Mutations in an antibody Fv designed against a Thermosipho DUF3168 protein

The starting design was an antibody Fv modelled against a DUF3168 domain-containing protein from Thermosipho, with both variable domains lying across a surface made mostly of β-strands. All structures and binding outcomes described here came from computational prediction, and none was measured.

Target sequence, possibly one domain of the protein: MFSQIQPLITGLQAYFDNVTLTNDKALQKPNNAVIFIDRVVPEYLTSSRIRKTCELAIMFSIDGTADTAYQTSDTKIADIESVLESTFSYYEIQEIQYSYVNNLHRLFVFVQFTIQWEE

Starting design: VH: QVQLVQSGAEVKKPGASVKVSCKASGYTFTYRDINWMRQAPGQGLEWMGWIDTHNGEGTYADKFQGRVTFTLDTSISTAYMELSRLRSDDTAVYYCARMLRVNLRALSYWGQGTLVTVSS VL: DVVMTQSPLSLPVTLGQPASISCRSSQSLVDSYGYNLLHWYLQKPGQSPQLLIYLGFLRFSGVPDRFSGSGSGTDFTLKISRVEAEDVGVYYCMQGLQLPFTFGQGTKLEIK

The predicted pose of the binder on its target:
Amino acid sequence: MFSQIQPLITGLQAYFDNVTLTNDKALQKPNNAVIFIDRVVPEYLTSSRIRKTCELAIMFSIDGTADTAYQTSDTKIADIESVLESTFSYYEIQEIQYSYVNNLHRLFVFVQFTIQWEE
Amino acid sequence: QVQLVQSGAEVKKPGASVKVSCKASGYTFTYRDINWMRQAPGQGLEWMGWIDTHNGEGTYADKFQGRVTFTLDTSISTAYMELSRLRSDDTAVYYCARMLRVNLRALSYWGQGTLVTVSS
Amino acid sequence: DVVMTQSPLSLPVTLGQPASISCRSSQSLVDSYGYNLLHWYLQKPGQSPQLLIYLGFLRFSGVPDRFSGSGSGTDFTLKISRVEAEDVGVYYCMQGLQLPFTFGQGTKLEIK
């Protein structure tokens, strides 16, 4: 499992100041990325071949007014897509959720996606 | 557009069973779990349980364990809730709702509700 | 079971005025990531509930920015900066940390 995620962490470090799996500090620091691993589902194709589907999300935040933060998010999502494309033979973006928090002047973005691999 | 559409209202006698359907569209059905809630007339919301839409495993609130069963038909993106041995205090609107994400357990999209009336 | 207690249970508000709803849990709602698994819903008259706020502070897609959430651990607040006629309904908090998931009693917001 982690061997599949390490290249994602490394690739995202080109675009984010810090990339972590379990650090809630991303709520306090913009331009950090937090990777959530939701679940891994095995599917036995044969007695010796297993396909695994992993459900993940990447959360990041952007300081600014709503207008500027939403515009910046397009760039960051493109950066994330670039890393997913170069890292995985299969990925699928499922949903992107946006939440602007007025008292923080910050946009939070969740990019929800799946990856698959065979072992 | 994520949408959950439930089956129509039902009138049942005490001791019967009811099966409510919840048809999902606008997303990959097996990637998000379906929760079931109910709301008695004039009352608050009560969580009944959820079904893992990938493997069909149900998790039930203790109050309903043994009387409720959750099932799926993934070929038509549909979840079902069956409540047996109905009593008059089971009269309620029953809702299905999709989780936003497995680990957040926020209920992001709700069906329109199904009124089940249990009367003699 | 985690008990969720809302106050007030009835909230008459003048249009354009702020509103505040409190939710308290009998246990901490902080998960292993440090997030509060506390969510707010609005049930408008004759409708099904709709998600407003998740993780205590994040607005769900399409929710107006006059809604905000705050708090942590056991004490949470939903605020509406300027109440509009469409905000009428019953507000529920819900915890998603421990089974069974539980809702507050509801707060009925009305225009006076």

Residues are numbered sequentially along each chain, not by an antibody scheme, and binder residues are labelled VH or VL. VH made the charged contacts: VH D33 and VH D52 formed salt bridges with target R39, VH R32 and VH R98 with target E95, and VH R101 with target D38. VL covered a more hydrophobic area that included target F36, M59, V101, F108 and F110. Each trial was made from, and compared with, the best design so far, called the parent.

Trial 1 made VH N103Q in CDR-H3, where the asparagine hydrogen-bonded to target D38 and the backbone of target I37. The mutation was computed to be unfavorable and was dropped. The variant could not be placed reliably on the target. Glutamine keeps the amide but adds a methylene, which probably carried the group past the position those hydrogen bonds required.

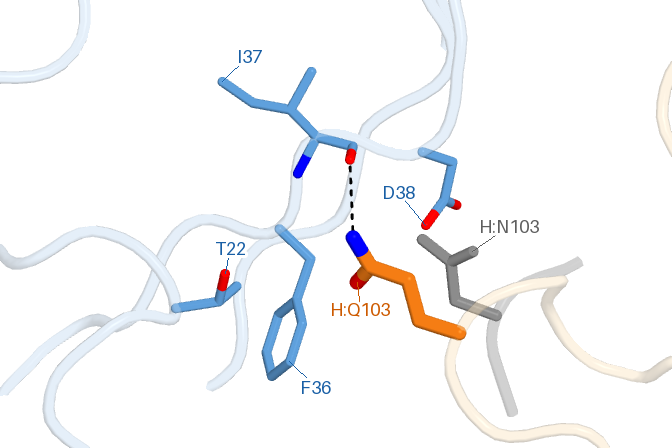
VH N103Q is shown with the old side chain in gray, the new one in orange, and target T22, F36, I37 and D38 in blue. Throughout, dashed lines are the polar contacts of just the one model drawn; a bond that most other predictions lack is treated as absent in the text.

In trial 2, VL Y35V replaced a CDR-L1 tyrosine that rested against target L27, F36 and M59. This was computed to be unfavorable, so the tyrosine stayed. No dependable model of the complex emerged, but valine was probably too short to cover the hydrophobic patch that the ring had reached.

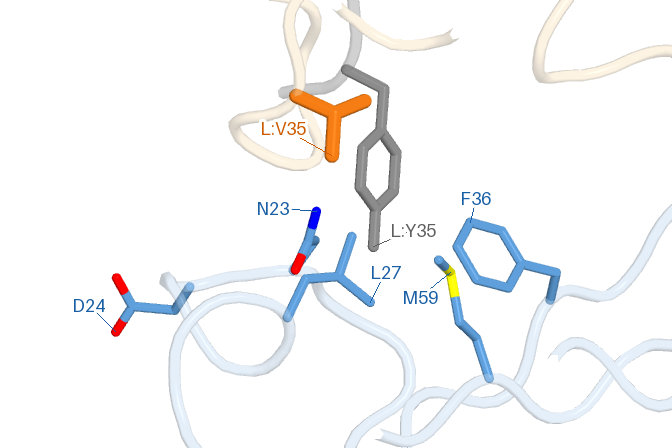
VL Y35V is shown beside target D24, L27, F36 and M59.

Trial 3 combined VH D33K/VL Y33F. The aspartate had paired with target R39, and the tyrosine had leaned on target F36. The combination was computed to be unfavorable, and neither mutation was kept. Its binding geometry was uncertain. Turning a salt bridge into a meeting of like charges seemed a likelier cause than removing a hydroxyl, although the mutations were not tested separately.

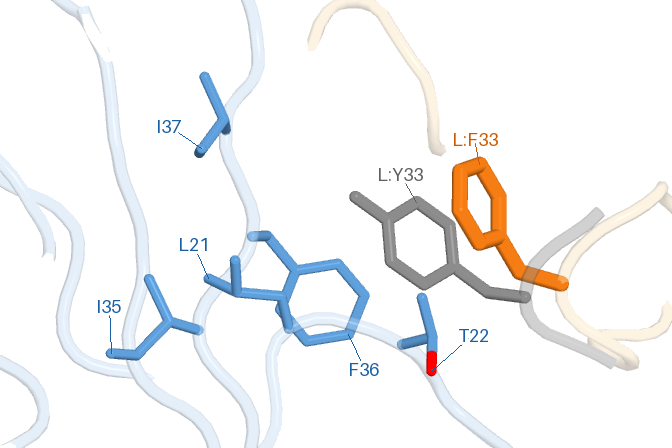
VL Y33F is shown near target T22, I35, F36 and I37.

VH Y31S, in trial 4, altered a CDR-H1 tyrosine lying against target Q94 and T114. The change was computed to be unfavorable and was set aside. The prediction gave no trustworthy placement. A small, polar serine may have offered too little surface to replace the packing of the ring.

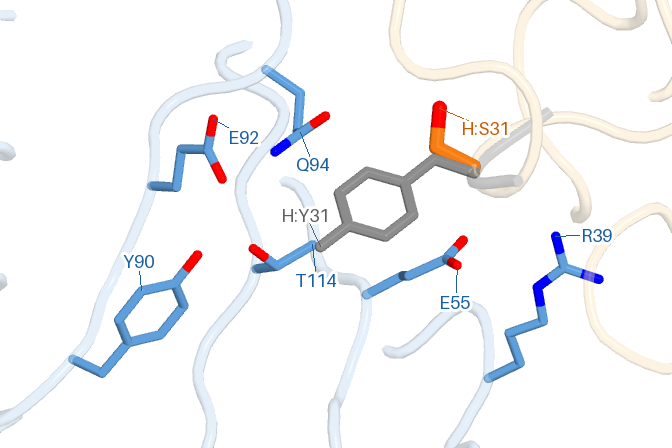
VH Y31S is shown with target R39, E55, Q94 and T114.

Trial 5 introduced VH V102K at a CDR-H3 valine that touched target R39. Lysine was computed to be unfavorable, and the starting design remained the parent. The new contacts could not be assigned, but a positive charge beside that arginine would be expected to repel it.

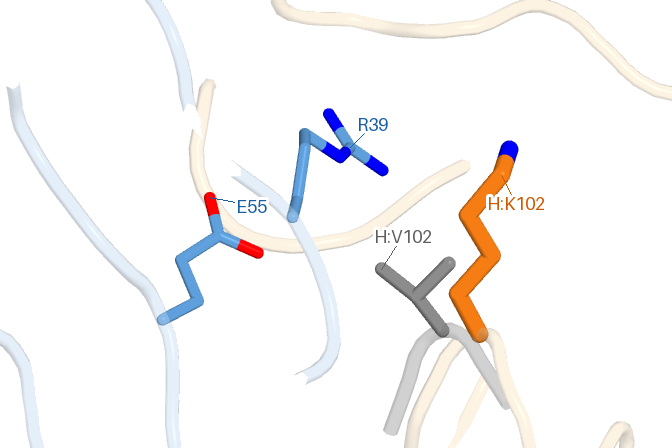
VH V102K is shown next to target R39 and E55.

Trial 6 tested VH R32F in CDR-H1, where the arginine formed a salt bridge with target E95 and a hydrogen bond with target Q112. The mutation was computed to be favorable, and the variant became the parent. Phenylalanine gave up both polar interactions and lay against target E95. A ring can pack on the aliphatic part of a glutamate, and the lost salt bridge may have been dispensable because VH R98 also paired with that residue.

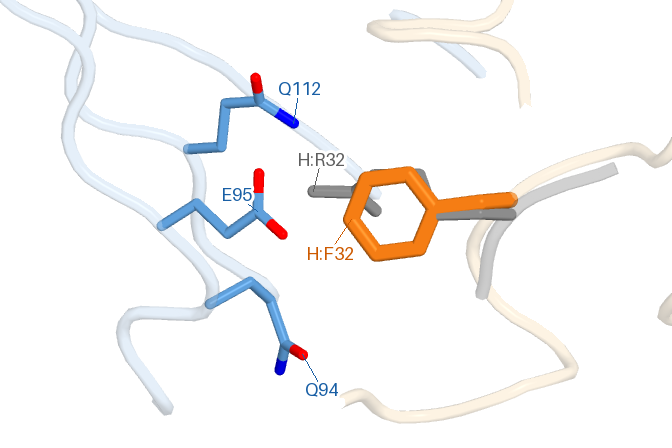
VH R32F is shown with target Q94, E95 and Q112.

In trial 7, the mutation was VH Y31V. In this parent the tyrosine contacted target Q94 and T114, while its backbone hydrogen-bonded to target R39. Valine was computed to be favorable and was carried forward. It kept the backbone bond and sat against target E55 and Q94. Elsewhere, VH R101 gained packing with target D38, and VL Y54 with target F110. Given the serine result, obtained in an earlier parent, the site appeared to reward nonpolar surface, which a compact, branched side chain could supply without a ring.

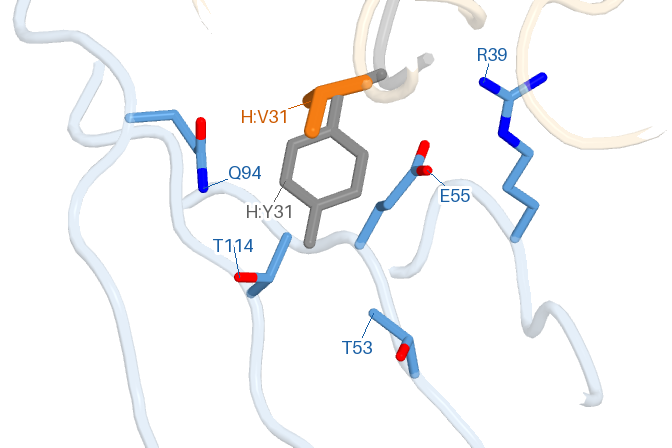
VH Y31V is shown among target R39, E55, Q94 and T114.

Trial 8 made VH H54D in CDR-H2, whose histidine rested on target V41. This was computed to be strongly unfavorable, and the histidine was retained. No reliable bound arrangement was found. Aspartate probably lost the ring's packing while placing a charge against a nonpolar side chain, and nearby target E55 may have added repulsion.

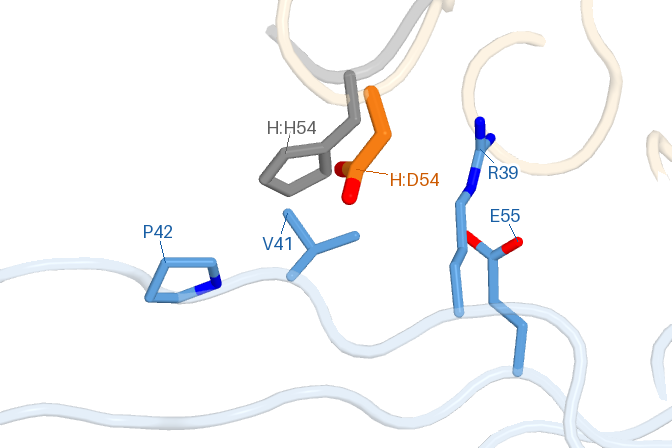
VH H54D, laid onto the parent's pose, is shown with target R39, V41, P42 and E55.

Trial 9 examined VL R59P in CDR-L2. The arginine hydrogen-bonded through its backbone to target S99 and through its side chain to the backbone of target Y100. Proline was computed to be favorable and joined the parent. It preserved the bond to target S99 and packed against target Y100, while VL Y54 gained a hydrogen bond to target S99. Because proline restricts backbone motion, it may have held the loop in a shape suited to this strand.

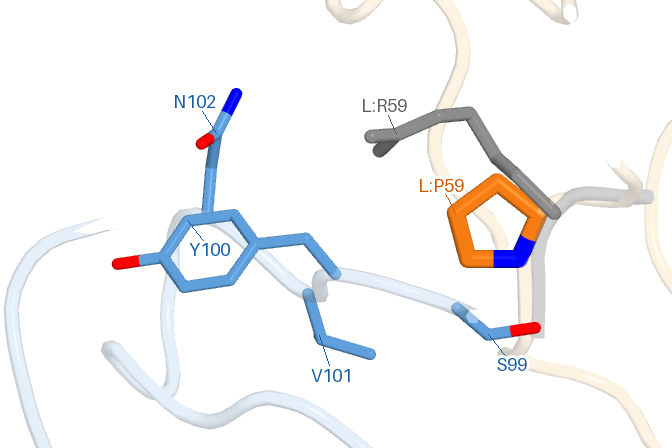
VL R59P is shown alongside target S99, Y100, V101 and N102.

Trial 10 paired VH V31W/VL F57Y. The valine touched target E55 and Q94 and made the backbone bond to target R39, while the phenylalanine met target V101, L104 and F108. The pair was computed to be strongly unfavorable and was discarded. The tyrosine kept the same partners, but the tryptophan lay against target E92, Q94 and T114 and lacked the backbone bond. VH R101 also lost packing with target D38 and A57, as did VL Y33 with target F36, although VL P59 gained packing with target S99. The bulky indole may have displaced CDR-H1, but this trial alone could not apportion the loss.

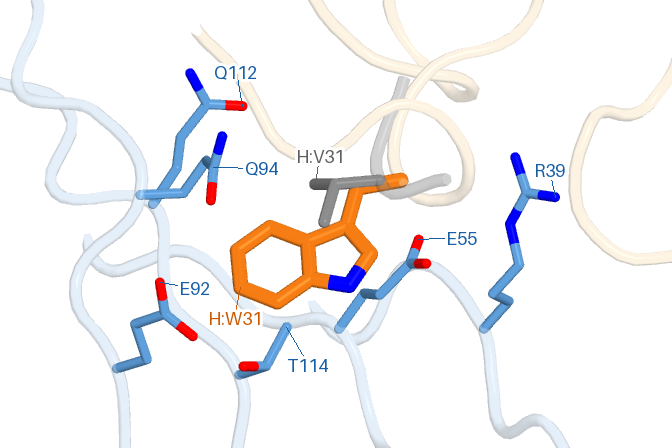
VH V31W is shown with target R39, E55, E92, Q94 and T114.

In trial 11, VH R101T replaced a CDR-H3 arginine that formed a salt bridge with target D38 and lay along target F36, D38, A57 and Q112. The mutation was computed to be roughly neutral, leaving the parent unchanged. Threonine contacted target F110, as VH L100 now did, and VL L58 reached target M59. Hydrogen bonds from VH T30 to target R39 and from VH N103 to target D38 disappeared, along with the contact between VL Y33 and target F36. The new hydrophobic packing apparently offset these losses and that of the salt bridge.

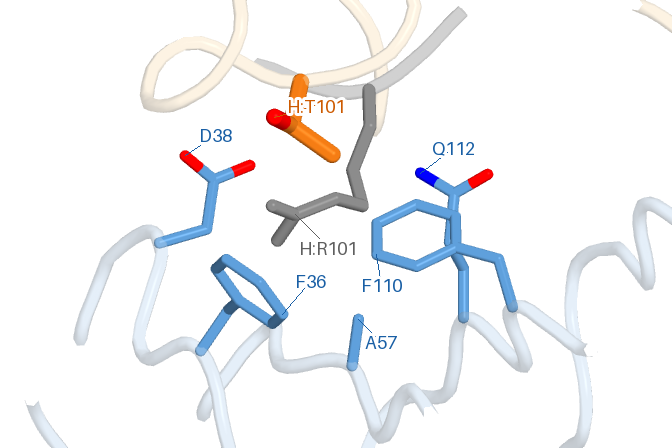
VH R101T is shown with target F36, D38, A57, F110 and Q112.

Trial 12 made VH F32L, at a ring that by now touched target E95 and Q112. Leucine was computed to be unfavorable, and phenylalanine stayed. The new side chain only grazed target R39 and Q112, and VH R101 lost its packing with target D38. Hydrophobicity alone therefore seemed insufficient here, and the reach and flat face of the ring probably mattered.

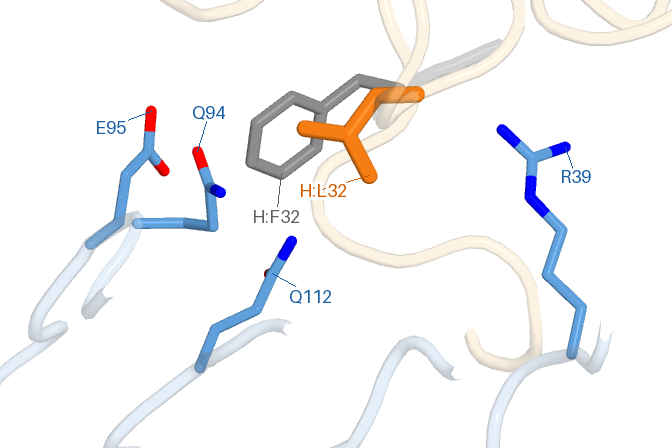
VH F32L is shown near target R39, Q94, E95 and Q112.

Trial 13 tested VH V31W alone, again replacing the valine that met target R39, E55 and Q94. It was computed to be unfavorable and was not adopted. Tryptophan lay against target E92 and Q94 without the backbone bond to target R39. Hydrogen bonds from VH T28 to target Q94 and from VH T30 to target R39 were lost too, as was packing between VH R101 and target D38. This suggested that an oversized residue disturbed the surrounding loop. The larger loss in trial 10 implied an added cost from VL F57Y in that pairing, which its unchanged contacts did not explain.

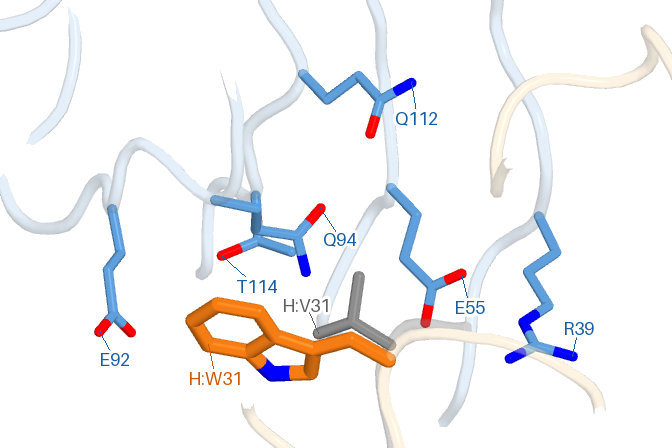
VH V31W is shown beside target R39, E55, E92 and Q94.

Trial 14 combined VH R101T/L104F. The arginine held its salt bridge to target D38 and its packing around target F36, A57 and Q112, whereas the leucine had no consistent target contact. The combination was computed to be favorable and became the parent. VH F104 settled against target F36, M59 and F110, and VH T101 against target F110. VH L100, V102 and N103 gained packing with target F110, D38 and F36, respectively. In exchange, VL Y33 lost contact with target F36, VL Y35 with target M59, and VL Y54 its hydrogen bond to target S99. Since VH R101T alone had been neutral in the same parent, the gain pointed to the new ring filling the hydrophobic patch. Whether it needed the room left by the arginine was not tested.

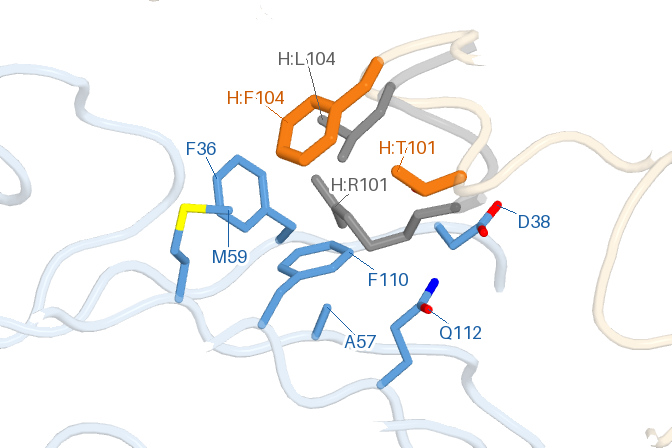
VH R101T/L104F is shown with target F36, D38, M59 and F110.

Trial 15 made VL Y35F, at a tyrosine now contacting target T22, D24, L27 and F36. The change was computed to be essentially neutral, and the parent was kept. Phenylalanine retained those partners and also touched target N23. Together with the earlier valine result, this suggested that the ring mattered and the hydroxyl contributed little.

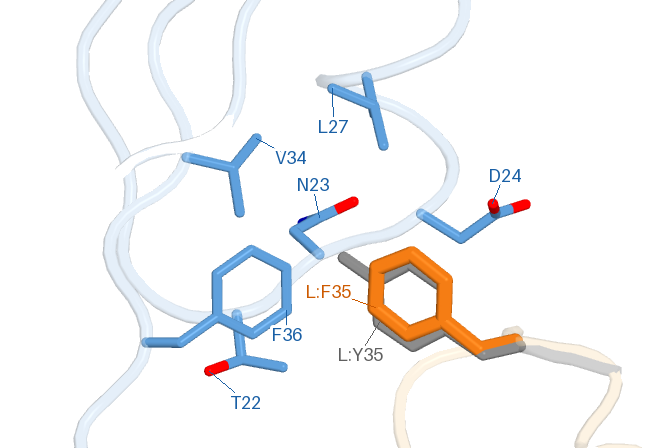
VL Y35F is shown with target T22, N23, D24, L27 and F36.

The best design overall came from trial 14 and carried VH Y31V/R32F/R101T/L104F and VL R59P. Its binding was computed to be far more favorable than that of the starting design, and its interface was predicted with confidence.

Final design: VH: QVQLVQSGAEVKKPGASVKVSCKASGYTFTVFDINWMRQAPGQGLEWMGWIDTHNGEGTYADKFQGRVTFTLDTSISTAYMELSRLRSDDTAVYYCARMLTVNFRALSYWGQGTLVTVSS VL: DVVMTQSPLSLPVTLGQPASISCRSSQSLVDSYGYNLLHWYLQKPGQSPQLLIYLGFLPFSGVPDRFSGSGSGTDFTLKISRVEAEDVGVYYCMQGLQLPFTFGQGTKLEIK

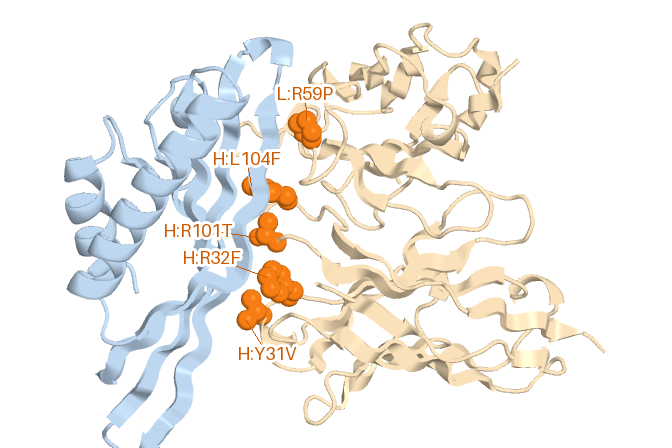
The whole final complex is shown with the target in pale blue, the binder in pale orange, and the side chains that differ from the start as orange spheres.

Overall, the predictions favored a binder that covered the target's hydrophobic patch at F36, M59 and F110, using an aromatic ring at VH 104 alongside threonine at VH 101 and leucine at VH 100, with tyrosine or phenylalanine at VL 35. VL F57 and VL L58 extended the nonpolar cover to target F108, and proline suited VL 59 beside target S99 and Y100. In CDR-H1, they favored a compact nonpolar residue at VH 31 that preserved the backbone bond to target R39, and phenylalanine at VH 32 against target E95 and Q112.

Around this packing, the favored design kept acidic VH D33 and VH D52 at target R39, basic VH R98 at target E95, the VH H54 ring on target V41, and the short amide of VH N103 at the backbone of target I37. The predictions argued against lysine near target R39, aspartate at VH 54, a longer amide at VH 103, serine or tryptophan at VH 31, and smaller aliphatic replacements for the rings at VH 32 and VL 35.